Student: The target is a flavin reductase-like, FMN-binding protein from Actinomycetes, and the starting design is a 72-residue minibinder.

Target: MCGRWATGVAVVTGRDTDGSPLGMAVNSFTSLSLTPPLILFCPGLSSSTWPGIRATGRFAVNILGAEQAALAGAFARSGGPKFDGVELDSLPDGLPALRGAIARLVCDIEEIHPGGDHEIVVGRVTHTVQDERPPLLFYRGRTSPMTSS

Starting design: SLEDELVRIFVSFVDANVEAYDPKGEISAEDILRMIRFLERLYDQTDNPDVRAELEAAIRRLYRIYEARRNS

Predicted structure:
């Protein structure tokens, strides 16, 4: 049901237990509650990245800007050196953030529920950072940079 | 507040400016209606009048696009 309409593109980032950055693109990100501030996304059980983020209990959501289509592609792929050439910022509490993202949400994992070949992850938002730049659009498996004419 | 910041982020995430970024009309009227329903849920959850006004404006823009695409 999720992800059938135009949305911003989100990348979930975290750190592995050895301190290495982890990241994965998600297409099922949405608001669950404002009071308390909860979000939800559904990582696939086949993800090689999600177990590492899951184990730490903390993650950031990076909403990508219009000029970041290549980053979206890199984090949607399985395996490989996703972070080669990727510029990172530090969020509060040391979580990695993708430089240039238009918004970032810092989250603690609140709950995880079964969802078939996915999990349903509920995150409690503790911090936000946002910028006024245009978002990258994603619709039916395509990204489109926002351009003005 | 954190609540207000989240609403503004979700408005940008849903992309209330679909007309500017989808001039070929690839996003269906039904998908635009789903975006409207999402923003209406946020509207019902917030009490801040400035944030509610921002949501109303975004919802109105999406309804205009929905009607245009439904009637084409």
């Amino acid at each position: 049901m999720c992800g059938r309409w135009a949305t911003g593109v989100a990348v979930v980032t975290g750190r592995d237990t050895d301190g290495s950055p982890l990241g994965m693109a998600v297409n099922s990100f949405t608001s669950l509650s404002l009071t308390p501030p909860l979000i939800l996304f559904c990582p696939g059980l086949s993800s090689s990245t999600w177990p590492g983020i899951r184990a730490t209990g903390r993650f950031a959501v990076n909403i990508l800007g219009a000029e970041q289509a290549a980053l979206a592609g890199a984090f949607a792929r399985s395996g490989g050196p996703k972070f080669d050439g990727v510029e990172l910022d530090s969020l509060p509490d040391g979580l990695p953030a993708l430089r240039g993202a238009i918004a970032r949400l810092v989250c603690d994992i609140e709950e995880i529920h079964p969802g078939g070949d996915h999990e349903i992850v509920v995150g409690r938002v503790t911090h936000t950072v946002q910028d006024e730049r245009p978002p990258l659009l994603f619709y039916r498996g395509r990204t489109s940079p926002m351009t003005s004419s | 507040s954190l609540e207000d910041e989240l609403v503004r982020i979700f408005v940008s995430f849903v992309d209330a400016n679909v007309e500017a970024y989808d001039p070929k009309g690839e996003i269906s009227a039904e998908d635009i209606l789903r975006m409207i329903r999402f923003l209406e849920r946020l509207y019902d959850q917030t009490d801040n009048p400035d944030v509610r006004a921002e949501l109303e404006a975004a919802i109105r823009r999406l309804y205009r696009i929905y009607e245009a695409r439904r009637n084409s």

How does the binder sit?

Tutor: Its first helix lays Leu2, Leu6, Ile9, Phe10 and Phe13 along a largely hydrophobic surface that includes target Phe29, Pro37, Ile39, Ile63, Leu105 and Val125. Its second helix reaches target Trp5, Ser31 and Leu34. All structures and effects on binding here are computed, not measured. Each round alters the reference, the best design so far.

Student: The first round makes p.Phe10Met, p.Phe13Tyr and p.Gln45Glu. Binder Phe10 touches target Phe29, Thr30, Ser31 and Ile39, Phe13 meets target Thr7, Gly8, Phe29 and Ile63, and Gln45 hydrogen-bonds to target Leu34's backbone. What happens?

Tutor: The variant ranks better and becomes the reference. Met10 keeps all but Ile39, which binder Leu6 picks up. Tyr13 adds target Val9, while Glu45 loses the hydrogen bond. Flexible methionine and a slightly longer aromatic side chain may fit more snugly, but no substitution is tested alone.

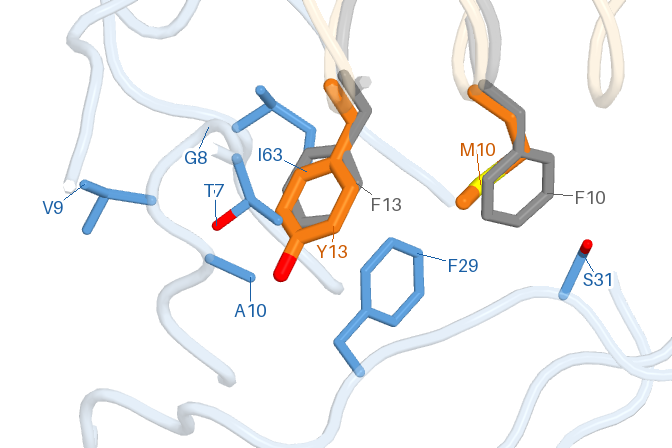
Binder p.Phe13Tyr and p.Phe10Met near target Val9, Phe29 and Ile63, with old side chains gray, new ones orange and target residues blue. These views use one predicted model apiece and draw its polar contacts as dashes; a bond that most other predictions lack is treated as absent in the text.

Student: What about p.Leu2Asn, p.Ile9Val and p.Asp31Trp? Leu2 lies against target Pro37 and Val125 through His127, and Ile9 against target Ala103, Leu105, Thr128 and Gln130. Asp31 contacts target Gly3 through Trp5 and hydrogen-bonds to Tyr139.

Tutor: This ranks far worse, with no reliable placement of the binder. Putting a polar group on Leu2's hydrophobic patch or crowding Asp31's site with tryptophan could be responsible.

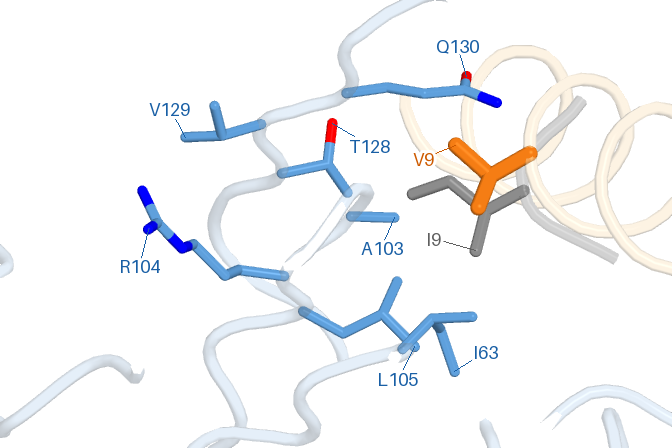
Binder p.Ile9Val, laid onto the earlier pose, near target Ala103, Leu105 and Gln130.

Student: Next come p.Glu5Lys, p.Val14Asn and p.Arg34Gln. Glu5 hydrogen-bonds to target Thr128, Val14 and Arg34 touch target Trp5, and Arg34 also bonds to target Gly3's backbone.

Tutor: The design is predicted to bind more weakly. Asn14 gains a hydrogen bond to target Trp5, but Lys5 and Gln34 keep their contacts without the hydrogen bonds, and binder Phe38 leaves Trp5. The losses probably outweigh the gain.

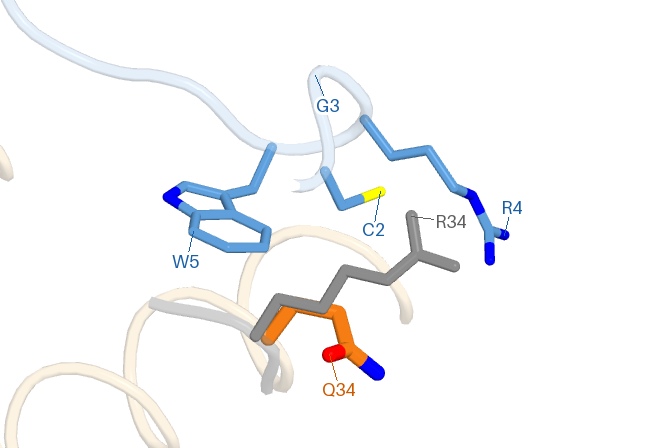
Binder p.Arg34Gln near target Gly3, Arg4 and Trp5.

Student: And p.Leu2Val with p.Met10Gln? Leu2 covers the target's Pro37 patch, and Met10 rests on target Phe29 through Ser31.

Tutor: The pair ranks far worse, and the binding position becomes uncertain. Valine is shorter than leucine, and glutamine is more polar than methionine, so both may weaken the helix's hydrophobic face.

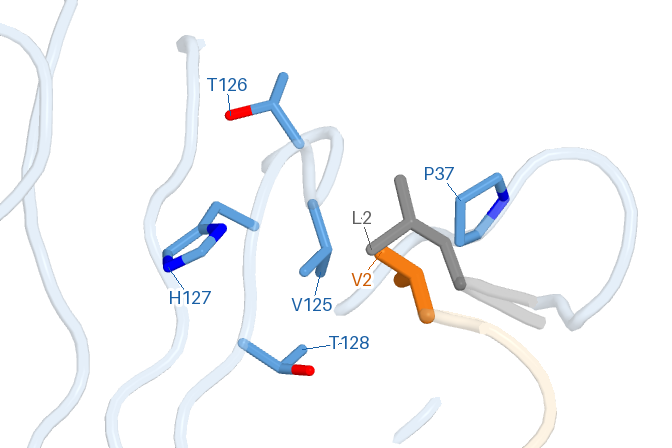
Binder p.Leu2Val near target Pro37, Val125 and His127.

Student: How do p.Glu26His and p.Leu42Met fare? Glu26 forms a salt bridge with target Arg142, and Leu42 grazes target Ser31.

Tutor: They rank worse. His26 only brushes target Tyr139, and Met42 makes glancing contact with target Ser31 and Leu34. Losing the charge pair is the likeliest cost.

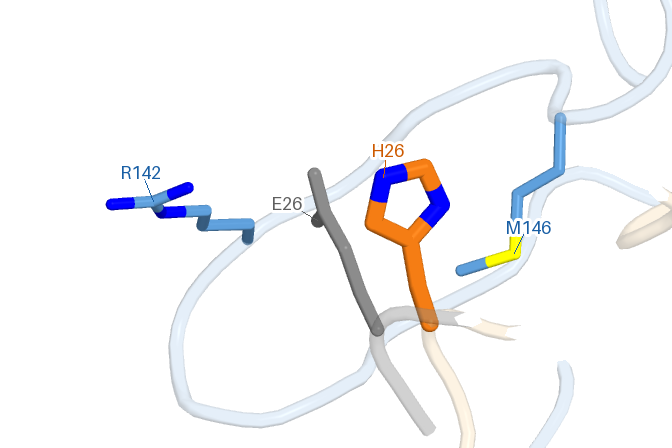
Binder p.Glu26His near target Arg142 and Met146.

Student: Now take p.Ser12Phe, p.Ile27Phe, p.Asp31Glu and p.Met35Leu. Ser12 hydrogen-bonds to target Gln130, and Ile27 touches target Ala6 and Tyr139. Asp31 bonds to that tyrosine, and Met35 meets target Trp5 and Ala6.

Tutor: Weaker binding is predicted, and the pose shifts. Phe12 reaches target Ile102 and Pro135, and Glu31 forms a salt bridge with target Arg4. However, Phe27 only skims Arg4, Leu35 retains just Trp5, and the old hydrogen bonds from positions 12 and 31 disappear. The new contacts apparently fail to compensate.

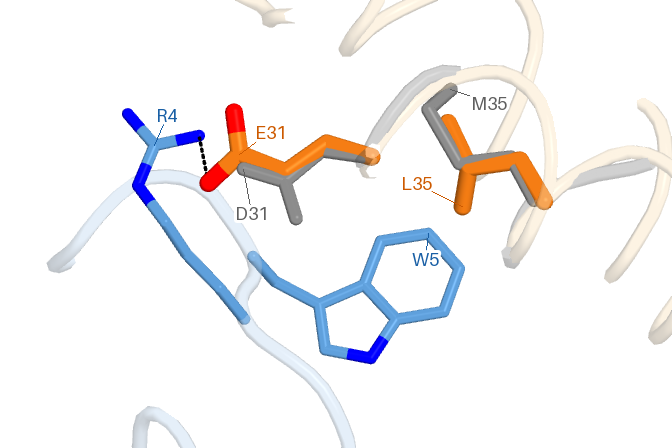
Binder p.Asp31Glu and p.Met35Leu near target Arg4 and Trp5, with the old binder laid onto the new pose.

Student: What of p.Glu5Asp and p.Val11Ile? Glu5 bonds to target Thr128, while Val11 has no lasting target contact.

Tutor: This variant ranks better, so both substitutions join the reference. Asp5 keeps the hydrogen bond, and Ile11 still makes no consistent contact. A shorter acid might hold that bond with less lost flexibility, but the contacts don't explain the gain.

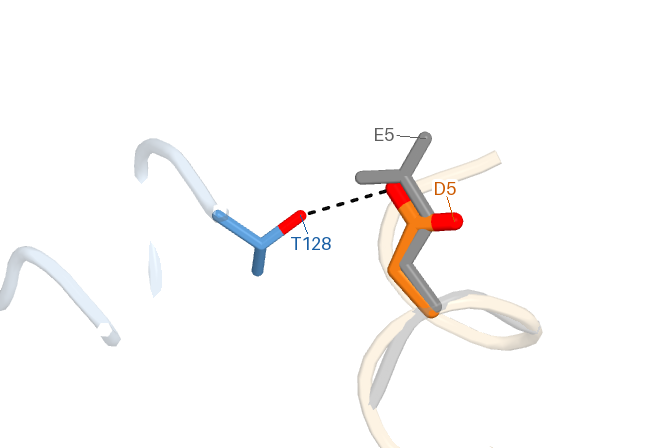
Binder p.Glu5Asp beside target Thr128.

Student: The next round has p.Val14Gln and p.Met35Phe. Both original residues lean on target Trp5, and Met35 also touches target Ala6.

Tutor: Predicted binding is far weaker. Gln14 just grazes target Ala6, and Phe35 contacts only that alanine. Binder Phe38 also loses Trp5, and Leu6 loses target Leu105. Stripping nonpolar contact from the tryptophan plausibly hurts in this pose.

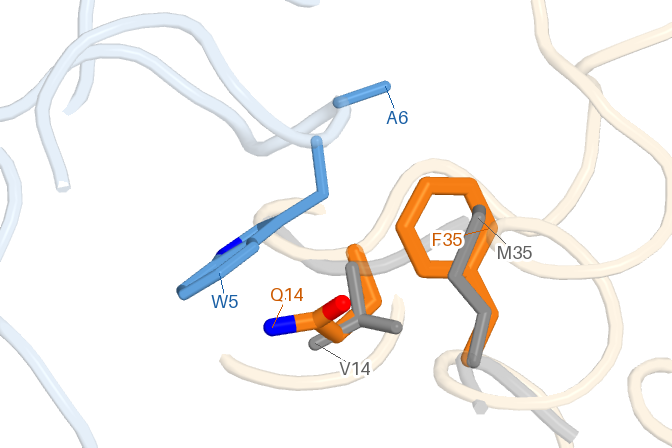
Binder p.Met35Phe and p.Val14Gln near target Trp5 and Ala6.

Student: Then p.Met10Leu and p.Ala16Ser? Met10 spans target Phe29 through Ser31, and Ala16 has no regular target partner.

Tutor: The result ranks worse. Ser16 reaches target Leu137, but Leu10 misses target Thr30, binder Leu6 loses target Ile39, and binder Glu3 loses target Leu34. Unbranched methionine may follow this surface better than leucine does.

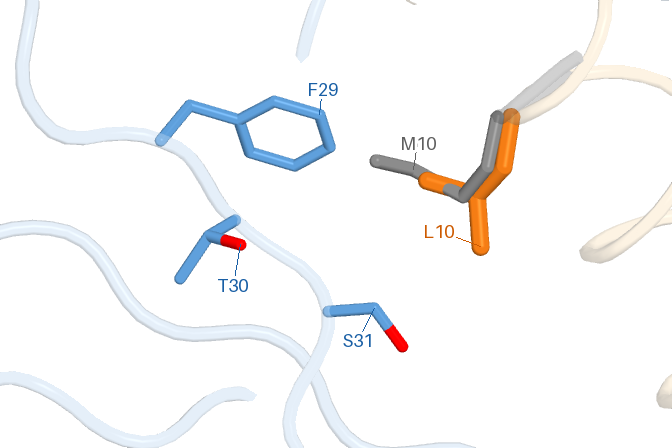
Binder p.Met10Leu near target Phe29, Thr30 and Ser31.

Student: Consider p.Glu3Gly and p.Ile9Glu. Glu3 touches target Leu34, and Ile9 sits against target Ala103 and Leu105.

Tutor: These rank far worse, leaving no dependable model of the complex. A charge on that nonpolar patch is probably costly, since it must shed water, and glycine may loosen the helix.

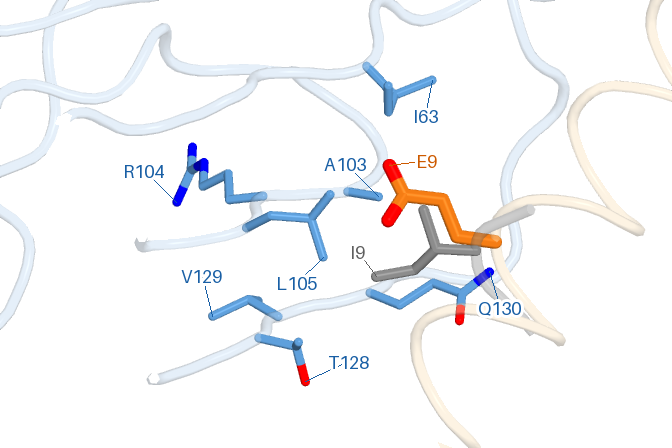
Binder p.Ile9Glu, laid onto the earlier pose, near target Ala103 and Leu105.

Student: What follows from p.Ala16Arg, p.Phe38Ser, p.Leu42Ile and p.Glu45Asp? Ala16 has no stable target contact, Phe38 touches target Trp5, and Leu42 and Glu45 lightly meet target Leu34.

Tutor: The design ranks far worse and cannot be placed reliably. Arginine may crowd position 16, and serine, isoleucine and aspartate may destabilize the second helix, but these effects can't be separated.

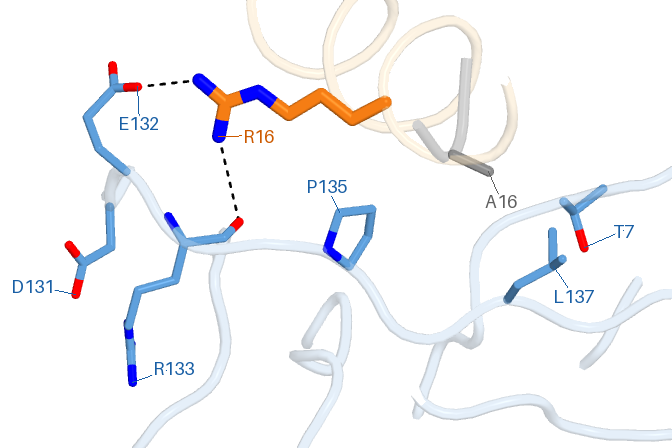
Binder p.Ala16Arg near target Thr7, Pro135 and Leu137.

Student: Next are p.Ile9Val, p.Ser12Arg, p.Phe38Val and p.Arg69Ala. Ile9 contacts target Ala103, Leu105, Thr128 and Gln130, Ser12 bonds to that glutamine, and Phe38 meets target Trp5. Arg69 makes no steady contact.

Tutor: This design is predicted to bind far more tightly and becomes the reference. The pose shifts. Arg12 keeps target Gln130 and adds hydrogen bonds to the backbone of target Asp131 and Arg133. Val9 retains all but Thr128, Val38 brushes target Thr30 and Ser31, and Ala69 stays out of contact. Binder Asp5 gains a backbone bond with Gln130, and Leu6 regains target Val125.

Arginine's long reach and hydrogen-bond donors suit a loop's backbone carbonyls, though the smaller valines may also help the helices settle. Valine at 9 is evidently tolerated here, casting more suspicion on its earlier companions, Asn2 and Trp31.

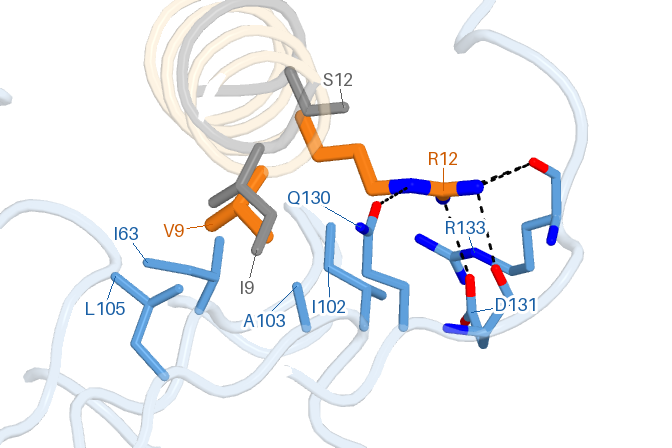
Binder p.Ile9Val and p.Ser12Arg near target Leu105, Gln130, Asp131 and Arg133.

Student: How about p.Asp5Leu, p.Val9His and p.Ala16Ile? Asp5 bonds to target Thr128 and Gln130, Val9 touches target Ala103, Leu105 and Gln130, and Ala16 skims target Val9, Leu64, Ala66 and Ile102.

Tutor: They rank far worse, with no trustworthy pose. Leucine's side chain cannot hydrogen-bond, histidine brings polar bulk to a nonpolar patch, and isoleucine may not fit at 16. Any of these could contribute.

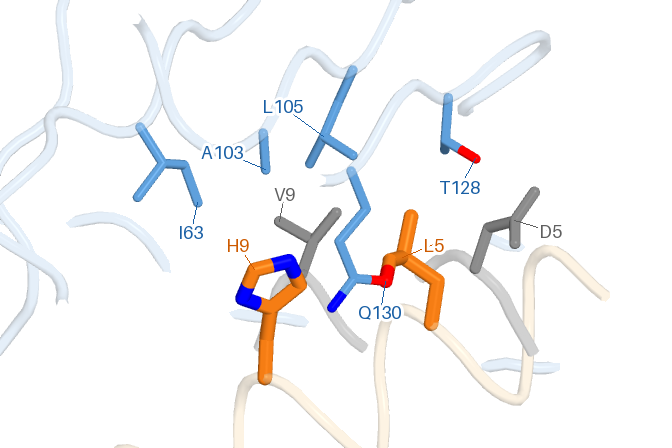
Binder p.Val9His and p.Asp5Leu near target Ala103, Leu105 and Thr128.

Student: And p.Leu2Ile, p.Asp5Tyr, p.Val9Ile and p.Arg41Pro? Leu2 covers target Pro37, Asp5 bonds to target Thr128, Val9 meets target Leu105, and Arg41 bonds to target Ser31's backbone.

Tutor: The ranking is far worse, and the binder's position is unresolved. Proline within a helix is a strong suspect, as is bulky tyrosine at 5. Isoleucine at 9 served earlier references, so it seems a less likely cause.

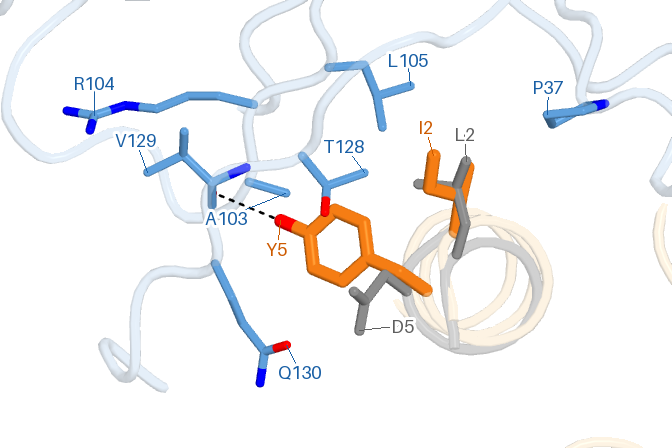
Binder p.Asp5Tyr and p.Leu2Ile near target Pro37 and Thr128.

Student: Another round makes p.Glu3Lys, p.Arg8Ser and p.Arg34Ile. Glu3 touches target Leu34, Arg8 grazes target Gln130, and binder Arg34 contacts target Met1.

Tutor: Binding is predicted to be much weaker. Lys3 keeps target Leu34 and Ser8 bonds to Gln130, but Ile34 loses contact. Binder Asp5 loses its backbone bond with Gln130, Glu19 leaves target Phe138, and Tyr21 loses its packing against target Gly8. These scattered losses suggest a less settled fit, though they don't clearly explain so large a drop.

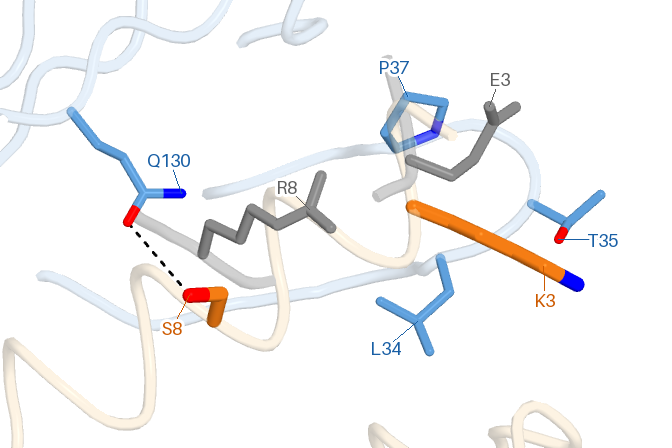
Binder p.Glu3Lys and p.Arg8Ser near target Leu34 and Gln130.

Student: What about p.Glu3His and p.Leu6Gln? Glu3 meets target Leu34, and Leu6 nestles among target Leu34, Pro37, Ile39, Leu105 and Val125.

Tutor: This ranks far worse. His3 keeps target Leu34. Gln6 hydrogen-bonds to target Ser31 and the backbone of Ser33 and Leu38, but gives up Ile39, Leu105 and Val125. Binder Arg12 also loses its bonds to the target backbone. Polar contacts seem a poor exchange for filling this hydrophobic site.

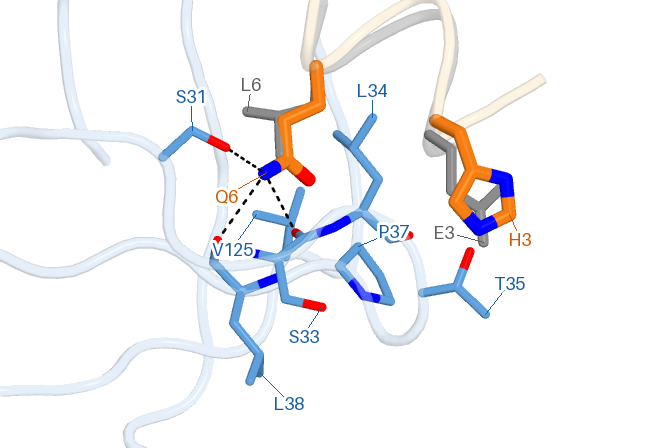
Binder p.Leu6Gln and p.Glu3His near target Ser31, Leu34, Pro37 and Val125.

Student: Which design comes out best?

Tutor: The reference from round twelve, which ranks far better than the start and has a confidently predicted interface. It carries p.Glu5Asp, p.Ile9Val, p.Phe10Met, p.Val11Ile, p.Ser12Arg, p.Phe13Tyr, p.Phe38Val, p.Gln45Glu and p.Arg69Ala.

Final design: SLEDDLVRVMIRYVDANVEAYDPKGEISAEDILRMIRVLERLYDETDNPDVRAELEAAIRRLYRIYEAARNS

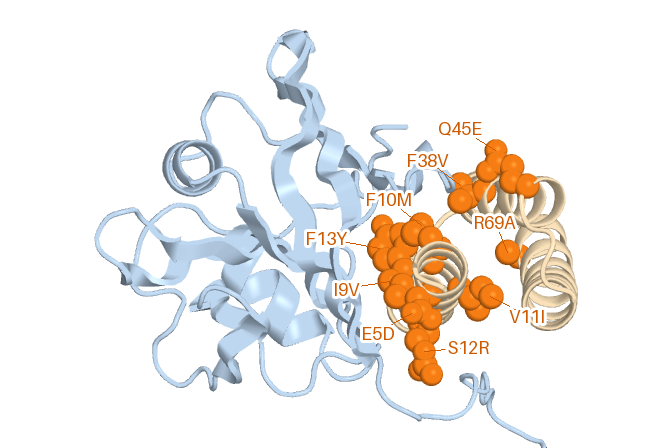
The final complex, with the target pale blue, the binder pale orange and side chains that differ from the start as orange spheres.

Student: So what does this target want?

Tutor: The predictions favor a first helix with a hydrophobic face: leucine at 2 and 6 around target Pro37 and Val125, a small branched side chain at 9 against target Ala103 and Leu105, methionine at 10 along target Phe29 through Ser31, and tyrosine at 13 by target Phe29 and Ile63. Beside that face they favor hydrogen bonds, from aspartate at 5 to target Thr128 and from arginine at 12 to target Gln130 and the following loop. The second helix adds support, with Asp31 on target Trp5, Arg41 at target Ser31 and Leu42 on target Leu34.

They disfavor polar or charged side chains at 2, 6, 9 and 10, replacing Glu3, losing the acid at 5, bulk at 16 and proline within a helix. Because the substitutions come in groups, each preference remains an inference.